The target is a PAS domain-containing protein from Rhodospirillales, and the sequence shown may be just one domain of it.

Target sequence: MNDILRQIPQGTPERVRQLAEYWLSLGGGKAPERSRLDPSAIVGLLPYVLLIEFEDEPFRVRYRLTGTKVDEMTGMNITGRHLDEFATGEYRAVVEGIQRCYAKCRETGQAVIEAYHWPNDRDLSRLVWMGLFPLKLNGEIRQCVSIEDYGPLGLHPDPIDWGVALKL

The starting design is a 74-residue minibinder: SINMSPADQKNDAVLTLFFAIVALVKKHLDTDDEGIKKKIREKFEEAYKELKEVGYDEKKIEELRKIVEAAISR

The predicted pose of the binder on its target:
């Protein structure tokens, strides 16, 4: 367990780290069955948590449940919508990057911890850390329990290195 | 996913109830609104009953109650 925990990137926000540690406790680095997820263990994280459902042919990422902070930051009720609905205009590149991270989760069963800059005003973007933690339904990777932690707005955010994954 | 088992449906219901209770508590904490404490207690008791009906561990429901009461009893 401790050696696996060292694979969590330095700089990962505490909320993301806490969900990563919980997810690791359930499956030891393999995606656990969804039935193992117990919200009583992560009550303080729930405002920032999402439950994601994967769809195939074509691959799509659907928001099944979203925490109240996620709803607040998006400014709308996104439950039931798909991530690709937001791949328009200035958001296309970042949404496609997020979708590739979810595709990695679906394909490999590995967790992903990543940061990105979400455009806000024309001159500003918000740093967002995300943790994507795959879950099985009946032995297949069909869902993710995910978390978003919201950072500051900035004018010229530093480049983010996509693709950090927990390898086990 | 559209063919979820009864166990998966139960797990979704549990998560949905936890999300709803936590959302109300967070609203109280963010606004410090005394007027919603009674509503939180009423909604919690409704959720408690539903959690018991689906077979969720009552000790864990009581743990959630302690968290809720601590948050709103300031």
């Amino acid at each position: 367990m401790n050696d696996i925990l060292r694979q969590i990137p330095q700089g990962t926000p505490e909320r993301v780290r806490q969900l990563a540690e919980y997810w690791l406790s359930l499956g030891g680095g393999k995606a656990p069955e969804r039935s193992r997820l117990d919200p009583s263990a992560i009550v303080g994280l729930l405002p920032y948590v999402l439950l994601i459902e994967f769809e195939d042919e074509p691959f799509r990422v659907r928001y099944r449940l979203t925490g109240t902070k996620v709803d607040e930051m998006t400014g709308m009720n996104i439950t039931g919508r798909h991530l690709d609905e937001f791949a328009t205009g200035e958001y296309r590149a970042v949404v496609e990057g997020i979708q590739r991270c979810y595709a990695k989760c679906r394909e490999t069963g590995q967790a992903v911890i990543e940061a990105y800059h979400w455009p806000n005003d024309r001159d500003l973007s918000r740093l967002v850390w995300m943790g994507l933690f795959p879950l099985k339904l009946n032995g297949e990777i069909r869902q993710c329990v995910s978390i978003e932690d919201y950072g500051p707005l900035g004018l010229h955010p530093d480049p983010i290195d996509w693709g950090v994954a927990l390898k086990l | 996913s559209i063919n979820m088992s009864p166990a998966d449906q139960k797990n979704d219901a549990v998560l949905t109830l936890f999300f709803a209770i936590v959302a109300l508590v967070k609203k109280h904490l963010d606004t410090d609104d005394e007027g919603i404490k009674k509503k939180i207690r009423e909604k919690f008791e409704e959720a408690y009953k539903e959690l018991k009906e689906v077979g969720y561990d009552e000790k864990k429901i009581e743990e959630l109650r302690k968290i809720v009461e601590a948050a709103i009893s300031r």

The target's site combines a largely nonpolar patch (Pro39, Val43, Leu46, Pro47, Val49, Leu51, Leu65) with charged neighbors such as Arg34, Asp38 and Arg64. The binder lays helix 1 across it, with helix 3 alongside. All structures and changes in binding described here come from computation, not measurement. Each variant is compared with the template, the best design up to that point.

Problem: What does K60E, in the binder's helix 3, do?

Solution: It is predicted to impair binding greatly. Binder Lys60 forms a salt bridge with target Asp38 and rests against Ser40. The variant has no reliable pose, but glutamate would presumably replace that attraction with repulsion.

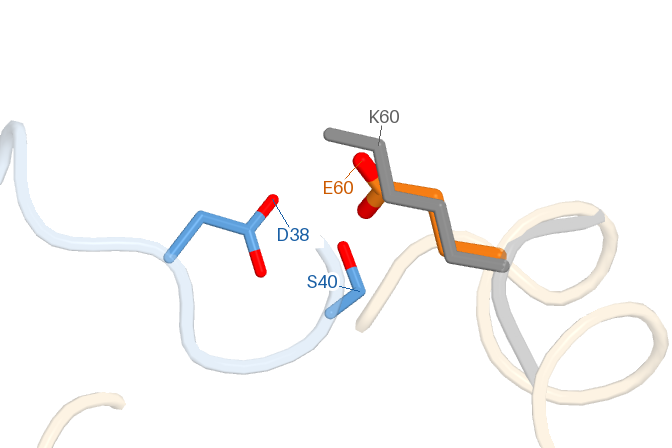
K60E laid onto the template's pose near Asp38 and Ser40, with the old side chain gray, the new one orange and target residues blue. Dashes in these pictures mark polar contacts in a single prediction; the description keeps to bonds found in a majority of the models.

Problem: How does A23L, in helix 1, fare?

Solution: A large impairment of binding is predicted. Binder Ala23 sits against target Thr68, and with leucine the complex cannot be modelled confidently. There may be room here only for a small side chain.

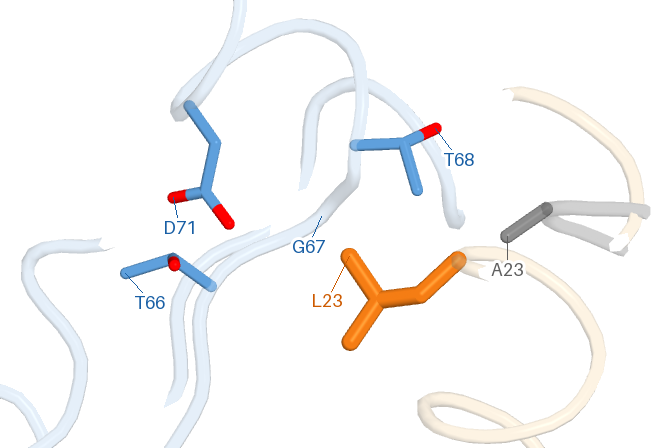
A23L beside target Thr66, Gly67, Thr68 and Asp71.

Problem: What follows from I72T, in helix 3?

Solution: This edit is predicted to impair binding. Neither residue keeps a steady contact with the target, so the interface offers no explanation. Threonine, being more polar, might support the binder's own fold less well.

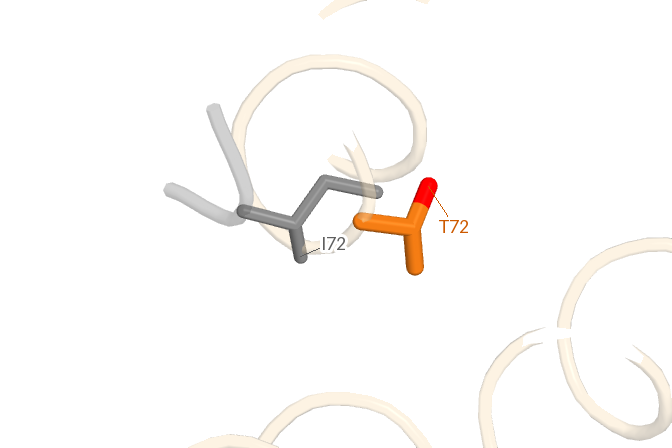
I72T, with no target residue close enough to draw.

Problem: What is the effect of F18M, in helix 1?

Solution: Binding is predicted to be heavily impaired. Binder Phe18 lies against target Pro39, Ser40, Val43 and Leu46, whereas the methionine variant finds no dependable pose. A flexible chain probably cannot replace the ring's broad, rigid face.

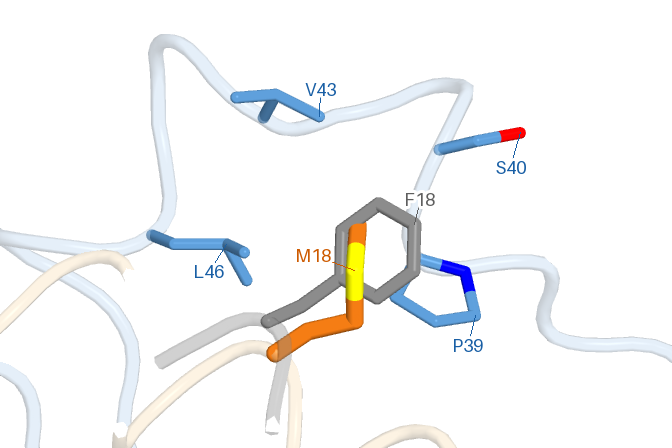
F18M among target Pro39, Ser40, Val43 and Leu46.

Problem: How does K60I compare with the template?

Solution: It is predicted to impair binding severely. Isoleucine cannot reproduce the lysine's salt bridge to target Asp38, and the binder's placement becomes uncertain. This suggests that removing the positive charge is costly even without reversing it.

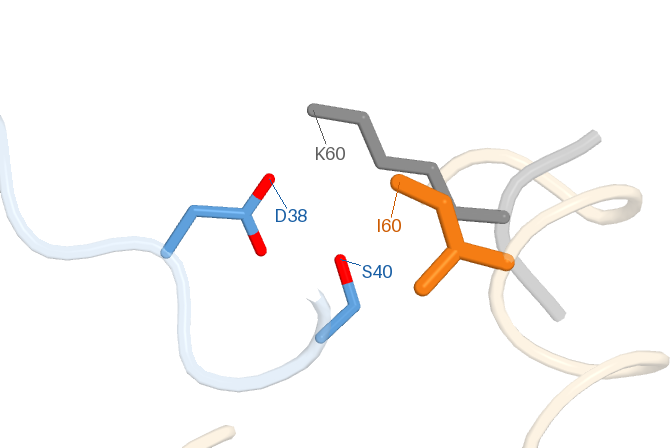
K60I near target Asp38 and Ser40.

Problem: What happens with F18L?

Solution: The prediction is a large impairment of binding, with no trustworthy pose. Leucine is nonpolar, but it likely covers too little of the target surface that phenylalanine spans between Pro39 and Leu46.

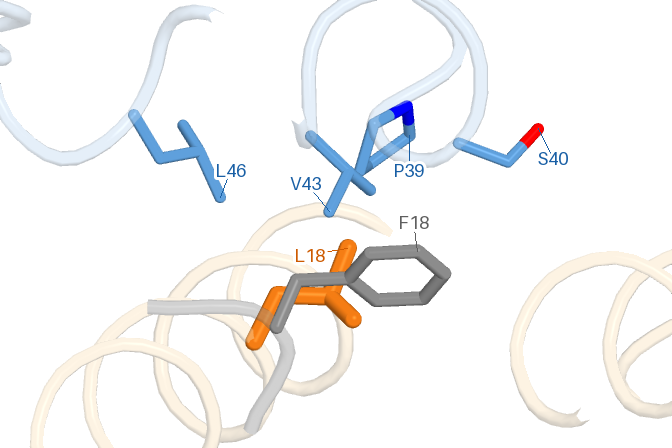
F18L among target Pro39, Ser40, Val43 and Leu46.

Problem: What does F19K, in helix 1, do?

Solution: It is predicted to impair binding sharply. Binder Phe19 nestles against target Leu46, Val49, Leu65, Thr66 and Gly67. Lysine yields no convincing complex, plausibly because it loses the ring and brings a charge into nonpolar surroundings.

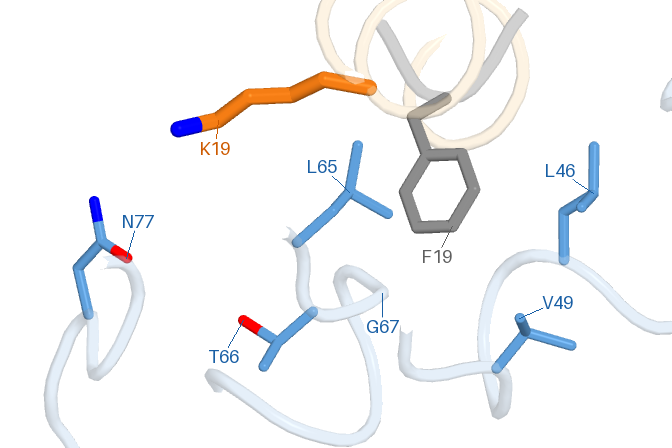
F19K beside target Leu46, Val49, Leu65, Thr66 and Gly67.

Problem: How does A47V, in helix 2, fare?

Solution: This edit is predicted to improve binding, and the variant becomes the template. Neither alanine nor valine touches the target consistently, so contacts do not account for the gain. Better packing within the binder is one possibility.

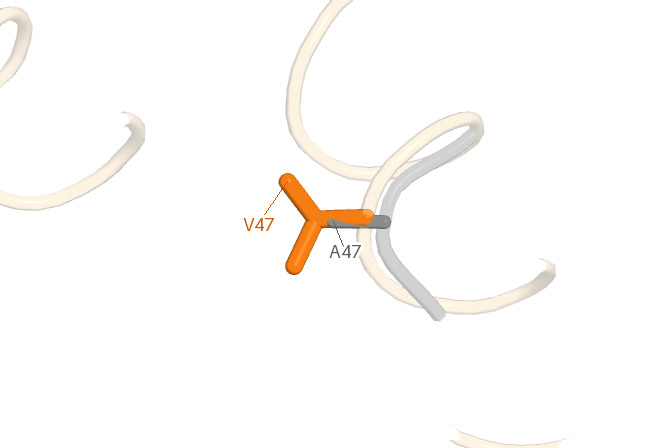
A47V, with no target residue close enough to draw.

Problem: What follows from L15W, in helix 1?

Solution: Predicted binding is about unchanged, so leucine stays. Binder Leu15 touches target Pro39, Leu51 and Leu65. Tryptophan keeps Pro39 and Leu51 and trades Leu65 for Leu37, Ile42 and Leu46, while binder Asn11 loses its backbone hydrogen bond to target Arg34. The gains and losses may cancel.

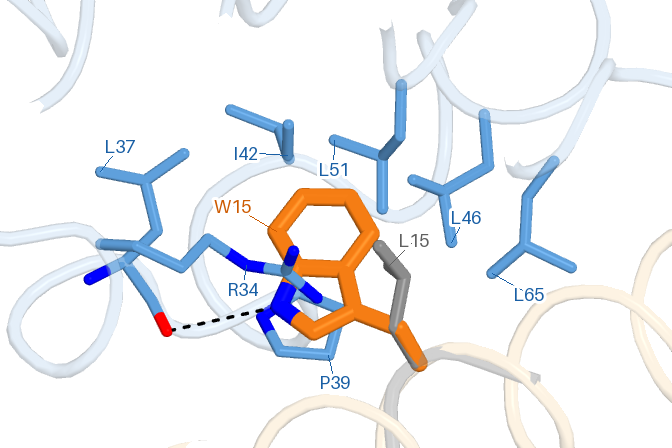
L15W among target Leu37, Pro39, Ile42, Leu46, Leu51 and Leu65.

Problem: What is the effect of F18N?

Solution: It is predicted to impair binding greatly. Asparagine retains the contact with target Pro39 but gives up Ser40, Val43 and Leu46, and binder Lys60 newly leans against target Asp38. A small polar group seems a poor cover for this patch.

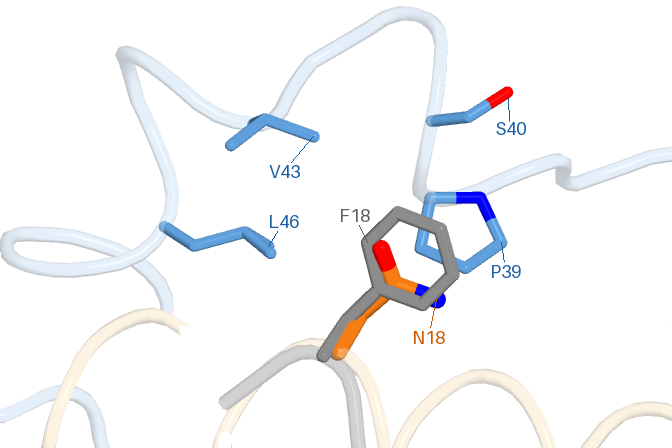
F18N among target Pro39, Ser40, Val43 and Leu46.

Problem: How does L15E compare with the template?

Solution: Binding is predicted to be severely impaired, and no reliable pose emerges. Burying a carboxylate where leucine meets target Pro39, Leu51 and Leu65 would be costly. Given the tryptophan result, nonpolar character appears to matter more here than exact size.

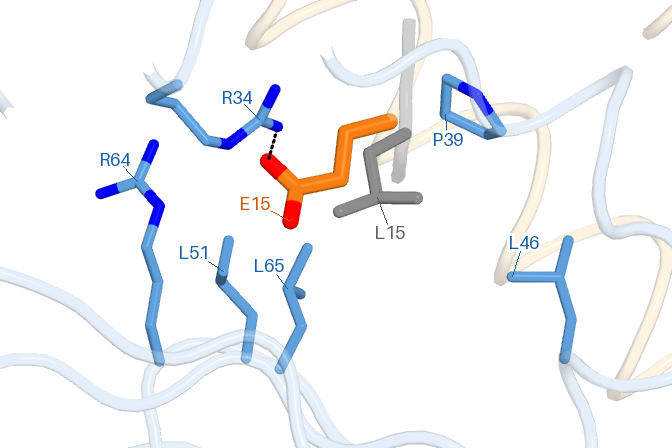
L15E near target Arg34, Pro39, Leu51, Arg64 and Leu65.

Problem: What happens with K60R?

Solution: A large impairment of binding is predicted. Arginine could in principle pair with target Asp38 as lysine does, yet the variant cannot be placed with confidence. Charge alone is apparently insufficient, and the broader guanidinium group may fit poorly.

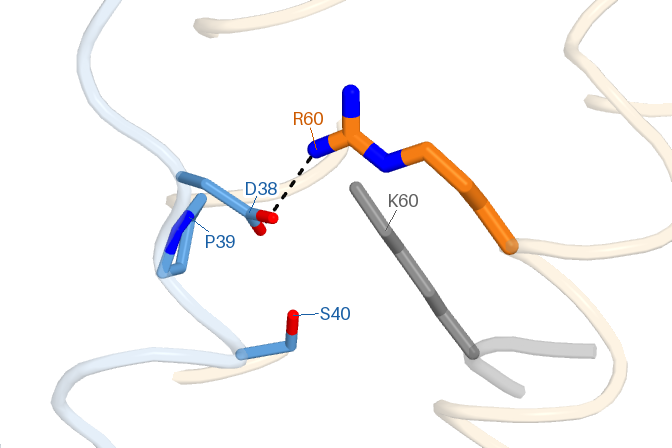
K60R near target Asp38, Pro39 and Ser40.

Problem: What does N11D, in helix 1, do?

Solution: It is predicted to leave binding much the same, and is not carried forward. Aspartate preserves the backbone hydrogen bond to target Arg34 and touches Ser35, while binder Ile2 loses contact with target Arg142. A backbone bond may simply depend little on the side chain.

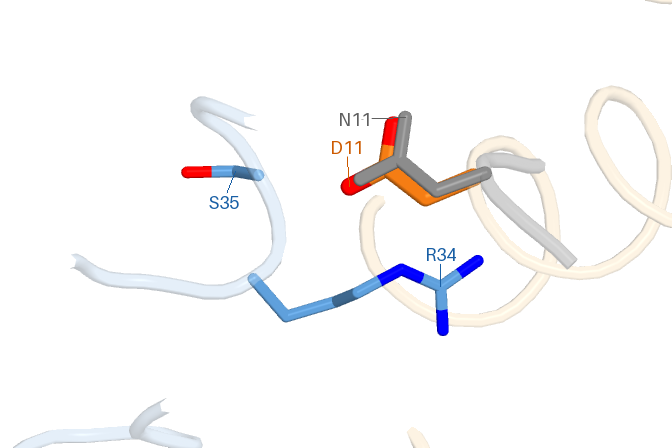
N11D beside target Arg34 and Ser35.

Problem: How does K60M fare?

Solution: This edit is predicted to impair binding heavily, leaving the pose uncertain. Methionine resembles lysine's slender chain but has no charge to offer target Asp38. Together, the variants at this position suggest that both lysine's charge and its shape matter.

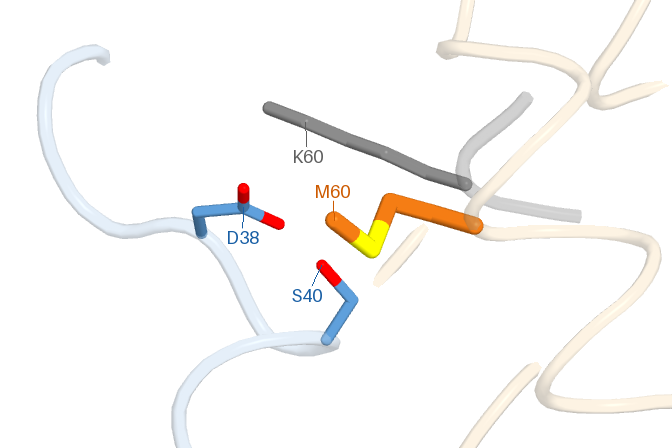
K60M near target Asp38 and Ser40.

Problem: What follows from F19Y?

Solution: Binding is predicted to be impaired. Tyrosine still touches target Leu46, Thr66 and Gly67, but exchanges packing against Val49 and Leu65 for a hydrogen bond to the Val49 backbone. Binder Asp8 also reaches target Leu137. The new bond probably fails to repay the lost packing and the burial of a hydroxyl.

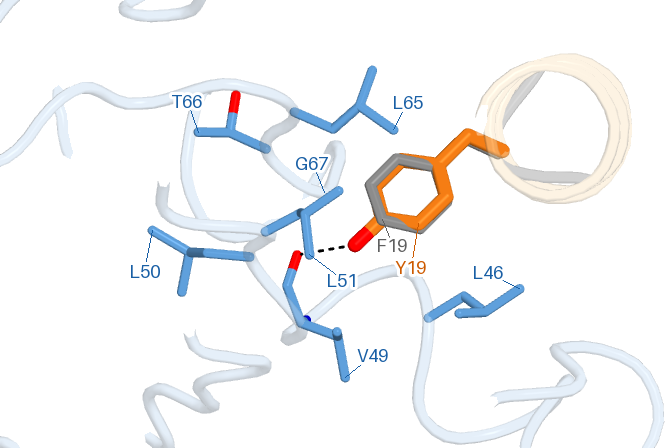
F19Y among target Leu46, Val49, Leu65, Thr66 and Gly67.

Problem: What is the effect of F18Y?

Solution: It is predicted to improve binding, and the variant becomes the template. Tyrosine keeps the ring against target Pro39, Ser40, Val43 and Leu46. Elsewhere, binder Val22 gains contact with target Thr68, and binder Asp8 approaches the like-charged target Glu33. Binder Tyr56 loses its hydrogen bond to target Ser40, and binder Leu64 leaves target Val43. Keeping the ring likely explains why tyrosine is tolerated, but these mixed shifts do not clearly explain the gain.

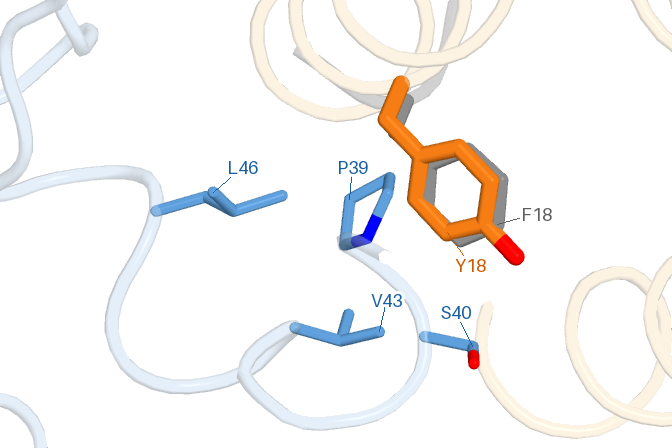
F18Y among target Pro39, Ser40, Val43 and Leu46.

Problem: What happens with I2Y, in the binder's N-terminal loop?

Solution: This edit is predicted to impair binding greatly. Binder Ile2 rests on target Arg142. Tyrosine keeps that contact, adds Leu137 and forms a hydrogen bond with Glu140. These contacts do not explain the loss, and they show that a richer interface need not be predicted to bind better.

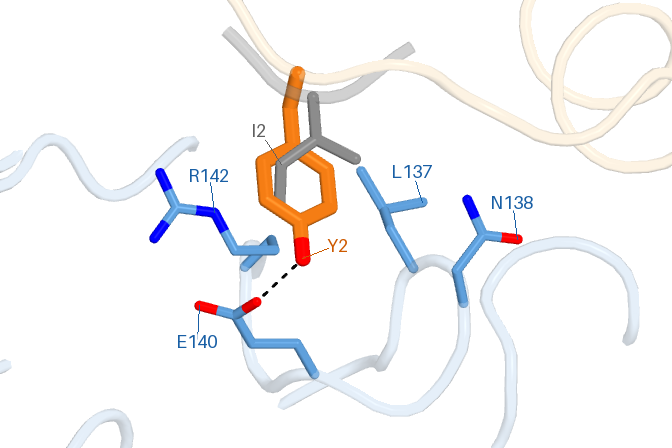
I2Y near target Leu137, Asn138, Glu140 and Arg142.

The best design overall carries A47V+F18Y. It has a confidently modelled interface and is predicted to bind far better than the starting design.

Final sequence: SINMSPADQKNDAVLTLYFAIVALVKKHLDTDDEGIKKKIREKFEEVYKELKEVGYDEKKIEELRKIVEAAISR

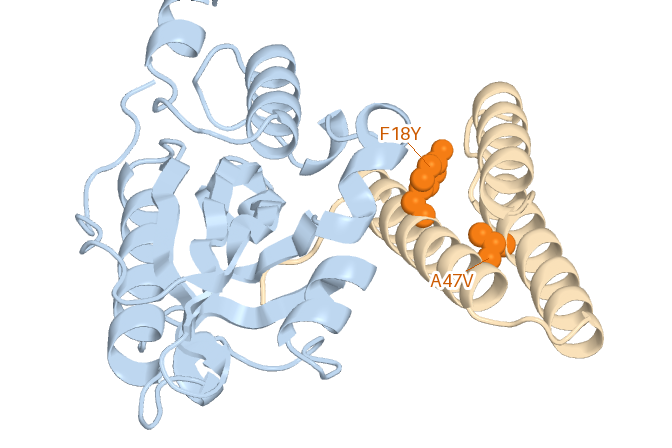
The final complex, with the target pale blue, the binder pale orange and the side chains changed by A47V+F18Y as orange spheres.

Against this target, the predictions favor a nonpolar face on the binder's helix 1. Position 18 needs an aromatic ring over target Pro39, Val43 and Leu46, with tyrosine ahead of phenylalanine. Position 19 prefers phenylalanine against target Leu46, Val49 and Leu65. Position 15 accepts leucine or tryptophan, and position 23 does better with alanine than leucine.

Around that face, the predictions favor lysine at binder position 60, paired with target Asp38. Binder Asp12 forms salt bridges with target Arg34 and Arg64 in both the starting and final designs, though no variant tests it. Away from the interface, valine at 47 and isoleucine at 72 are preferred. The changes to avoid are a charge at 15 or 19, a hydroxyl at 19, loss of the ring at 18, replacement of Lys60 even by arginine, and tyrosine at 2.